A tyrosine flanked on its strand by a leucine and an isoleucine marks this binding site on the U6 snRNA-associated Sm-like protein LSm8. The binder is a nanobody of 124 residues. Everything said here about structures and binding comes from computed predictions, with nothing measured.

Target sequence: MFSLIQLSGTVAVITSDGRMIVGTLKGFDQTINLILDESHERVFSSSQGVEQVVLGLYIVRGDNVAVIGEIDEETDSALDLGNIRAEPLNSVAH

Starting nanobody: QVQLQESGGGLVQAGGSLRLSCAASGRLSDNFVMGWFRQAPGKEREFVAAVKRSMDSAYYADSVKGRFTISRDNAKNTVFLQMNSLKPEDTAVYYCAGGDKVYRLKDSDEYDYWGKGTQVTVSS

Backbone model:
């Protein structure tokens, strides 16, 4: 069984509908439903900096999880999200 | 379709303990979240604790961590709230809440099913 127990820091989740959700992994089940604490969504646009939408204690459904990865907090804290411009992610279910 | 029934409220002295129960009728999916909210007079309803049916871990408001424990008996579709070290500020109507489309666990608007509430009064 693949185990997510080894993920103890901040994670980033890319959803199948193209959202990026960042938070602390607090729970999961065998179908990869996730509970993230102190979470936010990062919303990318070509015209403005990254918007952070607070989600708090949040469930990501397993059928909507496309990618999970640990964030390197040192690298991530050095990012200037207000100056990042990028196209929004496309849905990966296409 | 799902009905929630609380029990166990009452009057207790500060420092005391009380155990609430909430039984759900009907079929519950693995995605079902059950939990507790409370509302004191003149205040907004606030999150207390919740569990997701498919997960072993429980989630709490900061104000109750270490004092309250939520547990469940999935065979009986029942959750419990053990409240220890009670303080007068814990006085409120406690509501059992549930839903299968809950994403923000602390957002009462995402819970579709609610009990009628049970009064907890903590005297000083």

Numbering runs sequentially along each chain, with no antibody scheme. The tyrosine is target Y58. The nanobody's CDR3 pairs backbone to backbone with its neighbours L57 and I59, while CDR2 covers target K26 to D29, N33 and I35. Each candidate mutates the parent, meaning the best design so far, and is compared with it. All mutations are in the binder.

Q: Are S54H and Y103W together good or bad for binding?

A: Very bad, by prediction, and the candidate has no reliable pose. In the parent, S54 in CDR2 hydrogen-bonds to target D29, while Y103 in CDR3 rests against target Y58 and R61 and pairs its backbone with target I59. Both replacements are larger and may crowd the interface, but their effects cannot be separated.

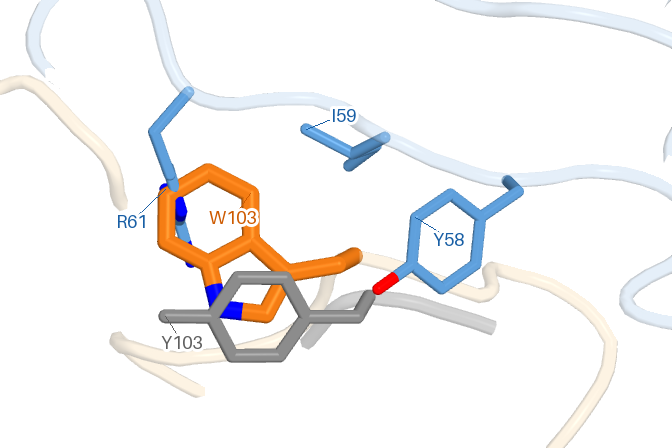
Y103W laid onto the parent's pose near target Y58, I59 and R61, with the old side chain gray, the new one orange and target residues blue. Each close-up shows one of several predicted models, with close polar atoms joined by dashes; the text counts only contacts that most of the models share.

Q: Suppose V102Y and R104I go in. What happens to binding?

A: Predicted binding drops steeply, and no dependable complex emerges. In the parent's CDR3, V102 only grazes target I59, and R104 lies against target Y58. Tyrosine may need more room than is available, or the shorter, branched isoleucine may cover the target's ring poorly.

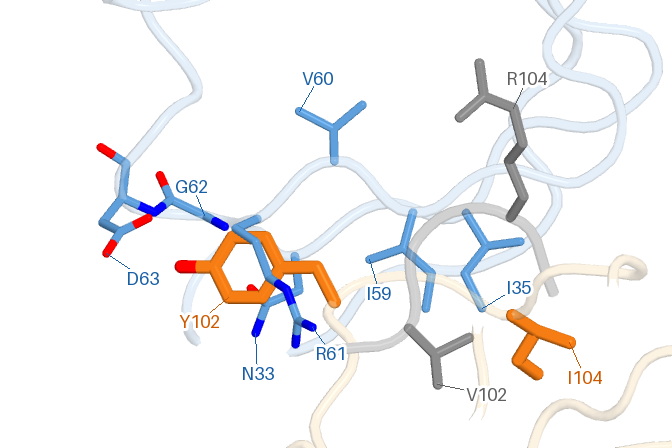
V102Y and R104I laid onto the parent's pose, with target residues including I35, I59 and R61.

Q: Is binding worse or better with N31K and D100Q?

A: Much worse in the prediction, which cannot place the binder with confidence. Both original residues meet target R61: N31 in CDR1 by packing, and D100 in CDR3 through a hydrogen bond involving backbone. Adding a positive charge and removing a negative one beside an arginine is plausibly unfavourable.

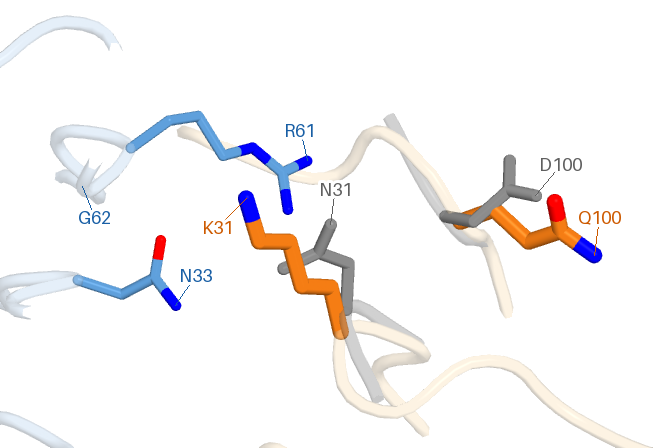
N31K and D100Q laid onto the parent's pose beside target N33, R61 and G62.

Q: With R104S, would the complex be more or less stable?

A: Far less stable, as modelled. Binder R104 packs against target Y58, whereas serine only brushes target L55, L57 and Y58. This mutation comes alone, so the loss belongs to position 104. Arginine's long side chain can lie across an aromatic ring, and serine probably lacks the reach.

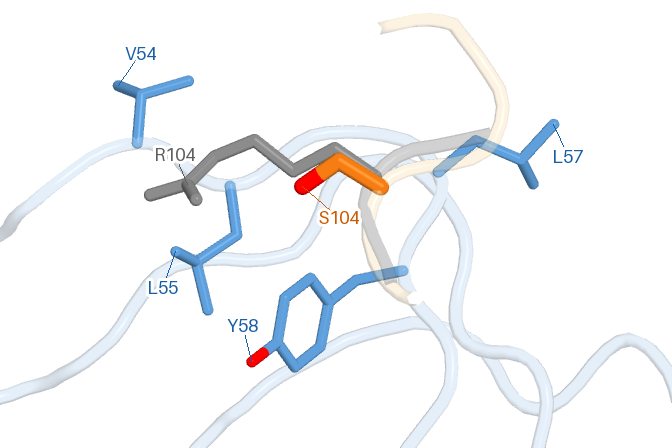
R104S with target V54, L55, L57 and Y58.

Q: Does S54N favour binding or disfavour it?

A: It is predicted to disfavour it. Binder S54 sits snugly against target D29 and hydrogen-bonds to it, while asparagine loses the bond and keeps only a glancing contact. An amide can also donate hydrogen bonds, so the difficulty is probably geometric, with the short hydroxyl better placed for this carboxylate.

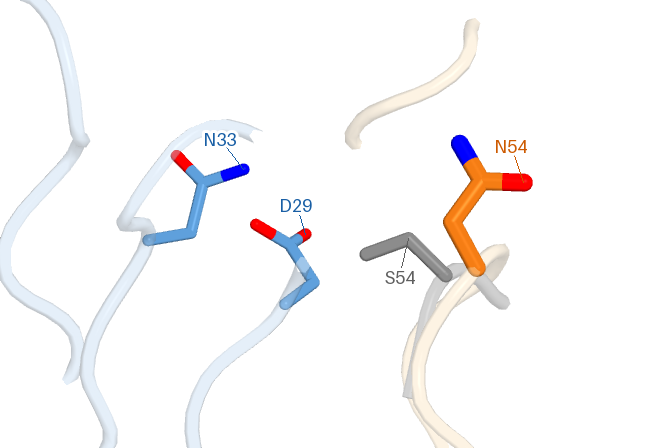
S54N beside target D29 and N33.

Q: Can a candidate with Y59R and D100R out-bind the parent?

A: No, it is expected to fall far short, and its pose is uncertain. Binder Y59 in CDR2 spreads over target K26, I35 and L57, and binder D100 bonds to target R61. The pair gives up an aromatic ring and introduces positive charge near both K26 and R61, any of which could contribute.

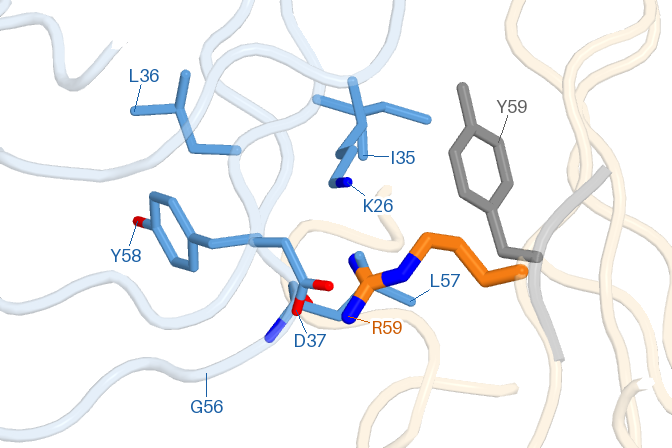
Y59R laid onto the parent's pose near target K26, I35, D37 and L57.

Q: Good or bad for binding: S54G with L105S?

A: Very bad, the prediction says, with no trustworthy pose. Glycine removes the hydroxyl that bonds to target D29. Binder L105 in CDR3 pairs its backbone with target L57 and packs against target L57 and I59, a greasy surface that serine would cover poorly. Both parts of the interface may be weakened at once.

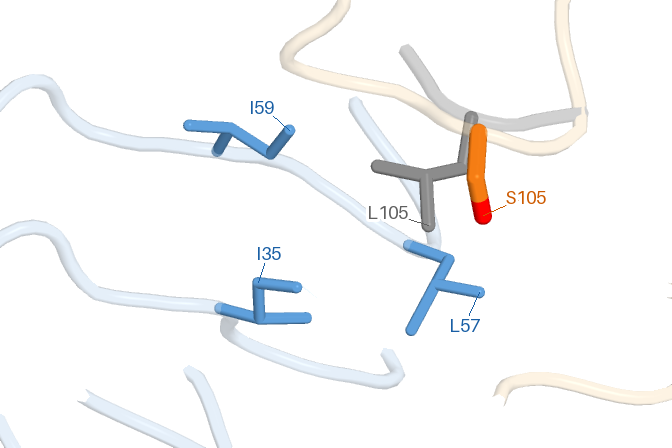
L105S laid onto the parent's pose with target I35, L57 and I59.

Q: What happens to binding if R104A is introduced?

A: Computed binding decreases sharply, and the binder no longer has a well-defined position. Alanine leaves just a methyl group where binder R104 meets target Y58. Since polar serine and nonpolar alanine both do badly, lost length is a likelier explanation than the polarity of the replacement.

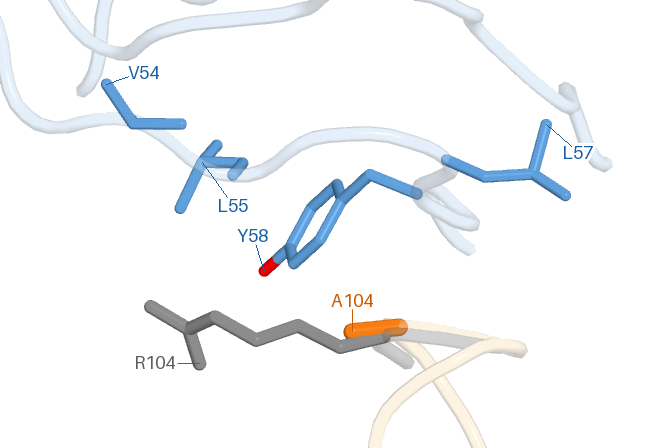
R104A laid onto the parent's pose near target V54, L55, L57 and Y58.

Q: Does Y103L make binding worse or better?

A: Better, by prediction, and this candidate becomes the parent. Binder Y103 packs against target Y58 and R61, whereas leucine packs against target Y58 and I59 and keeps the backbone hydrogen bond to I59. Binder K52 now reaches target I59 too. The smaller aliphatic side chain seems to let the nanobody settle more closely on this hydrophobic strand.

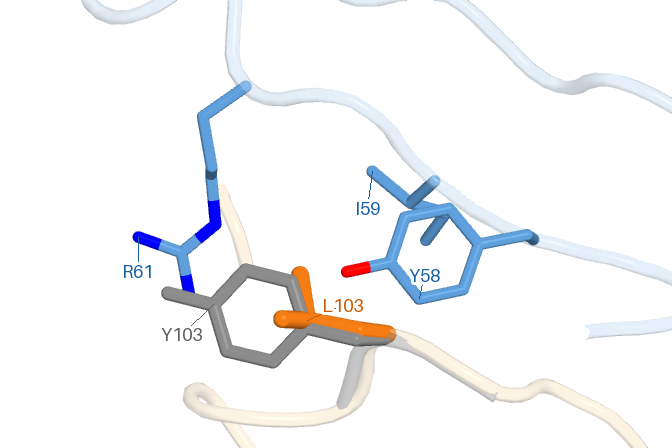
Y103L with target Y58, I59 and R61.

Q: Would N31P and M55Y leave the complex more or less stable?

A: Much less stable in the model, which yields no credible pose. Binder N31 contacts target R61, and binder M55 in CDR2 lies over target G27 to D29 and N33 to I35. Proline could distort CDR1, or a rigid tyrosine could fit badly where flexible methionine adapts.

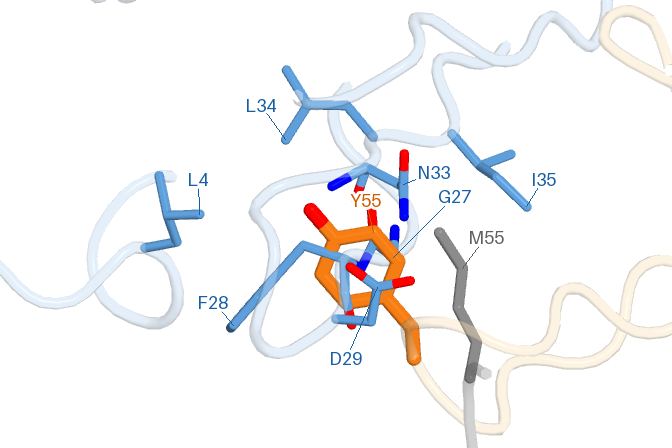
M55Y laid onto the parent's pose, with target residues including G27, F28, D29 and I35.

Q: Does S108A favour or disfavour binding?

A: Neither, it seems, as predicted binding is about the same. Neither serine nor alanine at this CDR3 position makes lasting contact with the target, so the hydroxyl apparently matters little. The parent keeps S108.

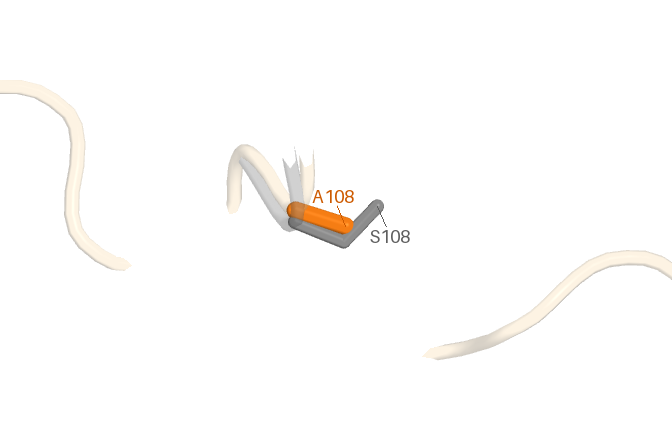
S108A, with no target residue close enough to be drawn.

Q: Can Y59F with R104K out-bind the parent?

A: No, the prediction is roughly a tie, and neither mutation is carried forward. Binder F59 covers target K26, I35 and L57 as tyrosine does, lysine still lies against target Y58, and binder L103 picks up target R61. Keeping a ring at 59 and a long, positive side chain at 104 appears sufficient in this parent.

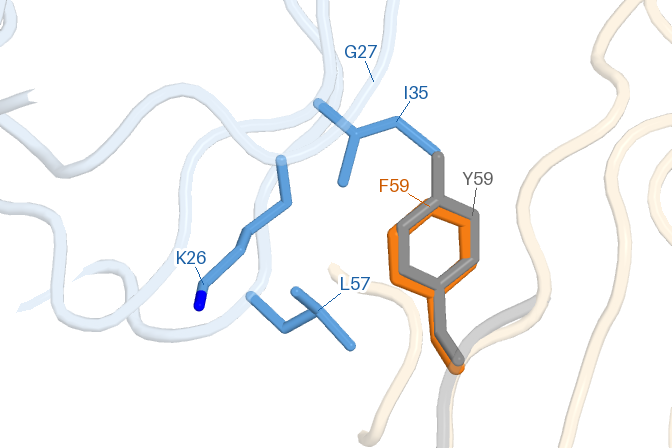
Y59F with target K26, G27, I35 and L57.

Q: Are L103Y and K106R good or bad for binding?

A: Very bad together, as computed, leaving the pose unresolved. Restoring tyrosine undoes the leucine that packs against target Y58 and I59, while arginine replaces a CDR3 lysine resting on target L57. The reversal probably costs something, but the starting design holds a pose with Y103, so the contacts do not explain a loss this large.

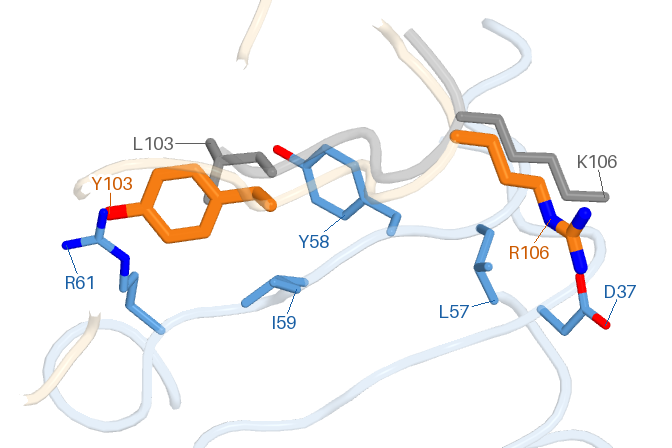
L103Y and K106R laid onto the parent's pose with target D37, L57, Y58, I59 and R61.

Q: Suppose M55I and K106R are introduced. What happens to binding?

A: Predicted binding increases, and both mutations pass into the new parent. Binder I55 keeps methionine's contacts with target G27, F28, D29 and I35 but gives up N33 and L34. Binder R106 still rests on target L57 and adds a salt bridge to target D37, while binder Y59 gains a hydrogen bond to the backbone of target K26.

The salt bridge is an appealing explanation, since arginine reaches slightly farther than lysine, but neither mutation can take the credit alone. The result does show that R106 is acceptable alongside L103 and I55.

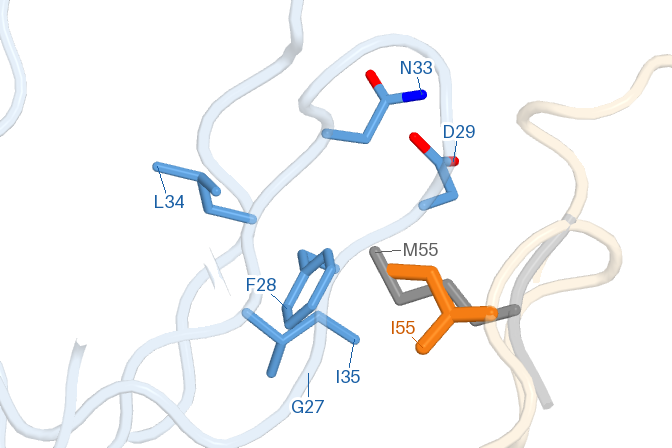
M55I with target G27, F28, D29, N33, L34 and I35.

Q: Is binding worse or better with D100E and L103Y?

A: Far worse, by prediction, and no convincing pose remains. Glutamate keeps the charge but lengthens the residue that bonds to target R61. Tyrosine replaces a leucine that now fits against target Y58, I59 and R61. Both candidates restoring Y103 fare badly, which agrees with a preference for leucine, though each carries another mutation.

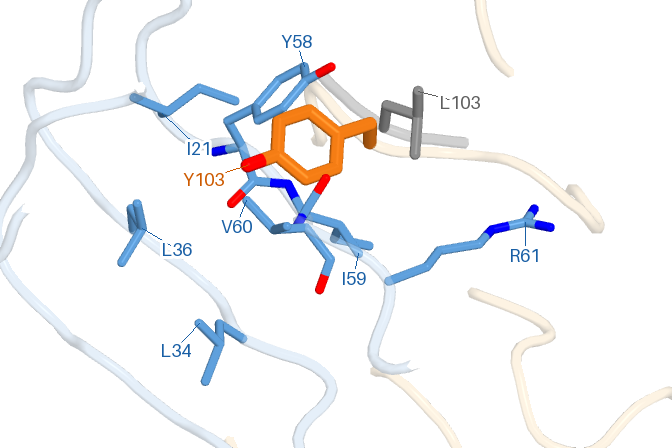
L103Y laid onto the parent's pose, with target residues including Y58, I59 and R61.

Q: If Y59D went into the binder, would the complex be more or less stable?

A: It is expected to be far less stable, and the binder's placement becomes unreliable. Binder Y59 hydrogen-bonds to the backbone of target K26 and covers K26, I35 and L57. Aspartate removes the ring and puts a charge against hydrophobic side chains, not far from target D37. Any attraction to K26 apparently cannot compensate.

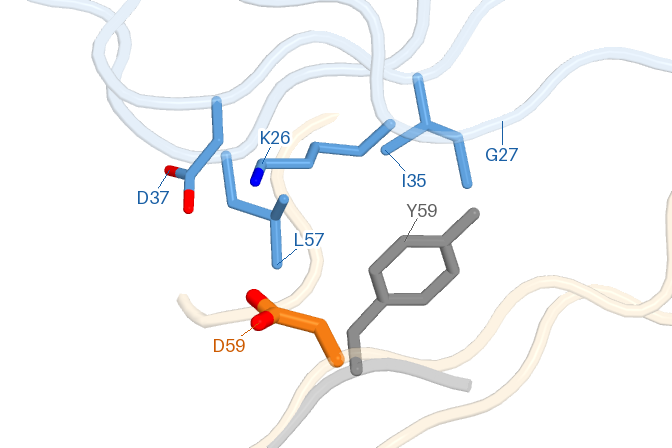
Y59D laid onto the parent's pose near target K26, I35, D37 and L57.

Q: Does R106N favour binding or disfavour it?

A: The prediction is that it disfavours it. Asparagine loses the salt bridge to target D37 and only skims target L57, and binder Y59 loses its bond to target K26. New contacts, from binder F47 to target L57 and binder L105 to target I35, do not make up the difference. This supports a long, positive side chain at 106.

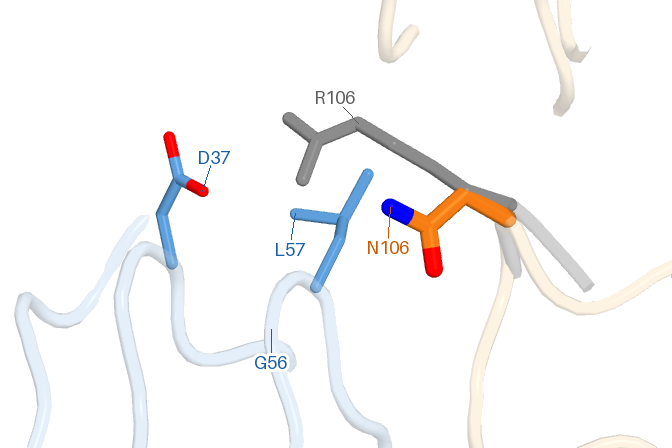
R106N with target D37, G56 and L57.

Q: Can a candidate with I55L and Y59W out-bind the parent?

A: No, it falls far short in the model. Leucine at binder position 55 keeps target F28, D29 and I35 but loses G27. Tryptophan keeps target I35 and L57 but loses both the packing and the hydrogen bond at K26. CDR2 thus lets go of adjacent target residues, suggesting that shape matters as well as hydrophobicity, though either mutation could be responsible.

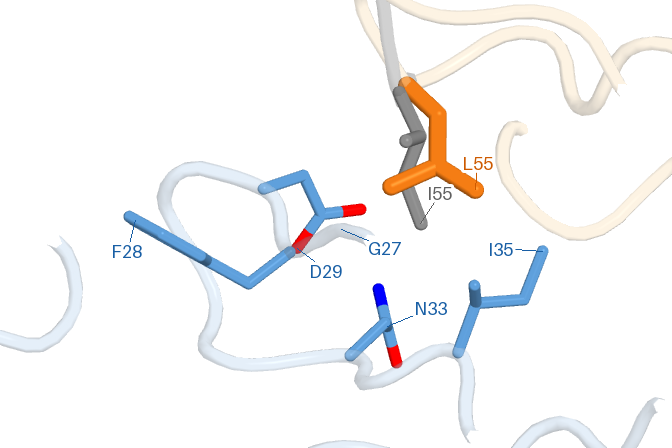
I55L with target G27, F28, D29, N33 and I35.

Q: Good or bad for binding: L105V?

A: Very bad, as predicted, with no secure pose. Binder L105 pairs with the backbone of target L57 and packs against target L57 and I59. Valine is also hydrophobic and suits strands well, but it is shorter and branches nearer the backbone, so it probably cannot fill the same space.

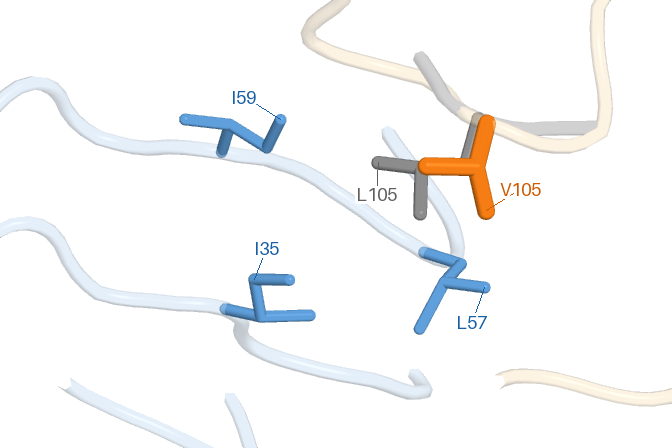
L105V laid onto the parent's pose with target I35, L57 and I59.

The best design overall carries M55I, Y103L and K106R. It is predicted to bind far better than the starting nanobody, and its interface is modelled with confidence.

Final nanobody: QVQLQESGGGLVQAGGSLRLSCAASGRLSDNFVMGWFRQAPGKEREFVAAVKRSIDSAYYADSVKGRFTISRDNAKNTVFLQMNSLKPEDTAVYYCAGGDKVLRLRDSDEYDYWGKGTQVTVSS

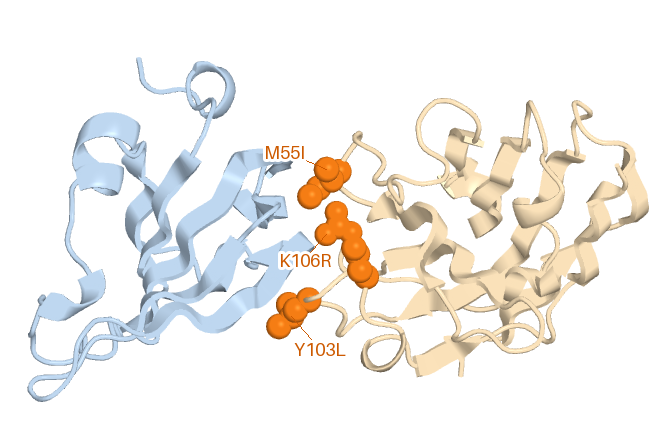
The whole final complex, with the target pale blue, the binder pale orange and the side chains that differ from the start as orange spheres.

Against this target, the predictions favour a CDR3 that pairs its backbone with target L57 and I59, using leucines at binder positions 103 and 105 to cover the hydrophobic strand. Position 104 needs a long side chain against target Y58, with arginine or, apparently, lysine serving. Arginine at 106 reaches target D37. Binder D100 bonds to target R61, although it is never changed alone.

In CDR2, they favour serine at 54 for target D29, which also forms a salt bridge with the unmutated binder K52. Isoleucine or methionine at 55 covers target G27 to D29 and I35. Position 59 wants a six-membered aromatic ring over target K26, I35 and L57, and tyrosine can add a hydrogen bond.

The clearest things to avoid are shortening binder positions 104, 105 or 106, putting aspartate at 59, and exchanging S54 for asparagine. Larger aromatic residues at 55, 59 or 103 also look unpromising, though that evidence comes mostly from paired mutations.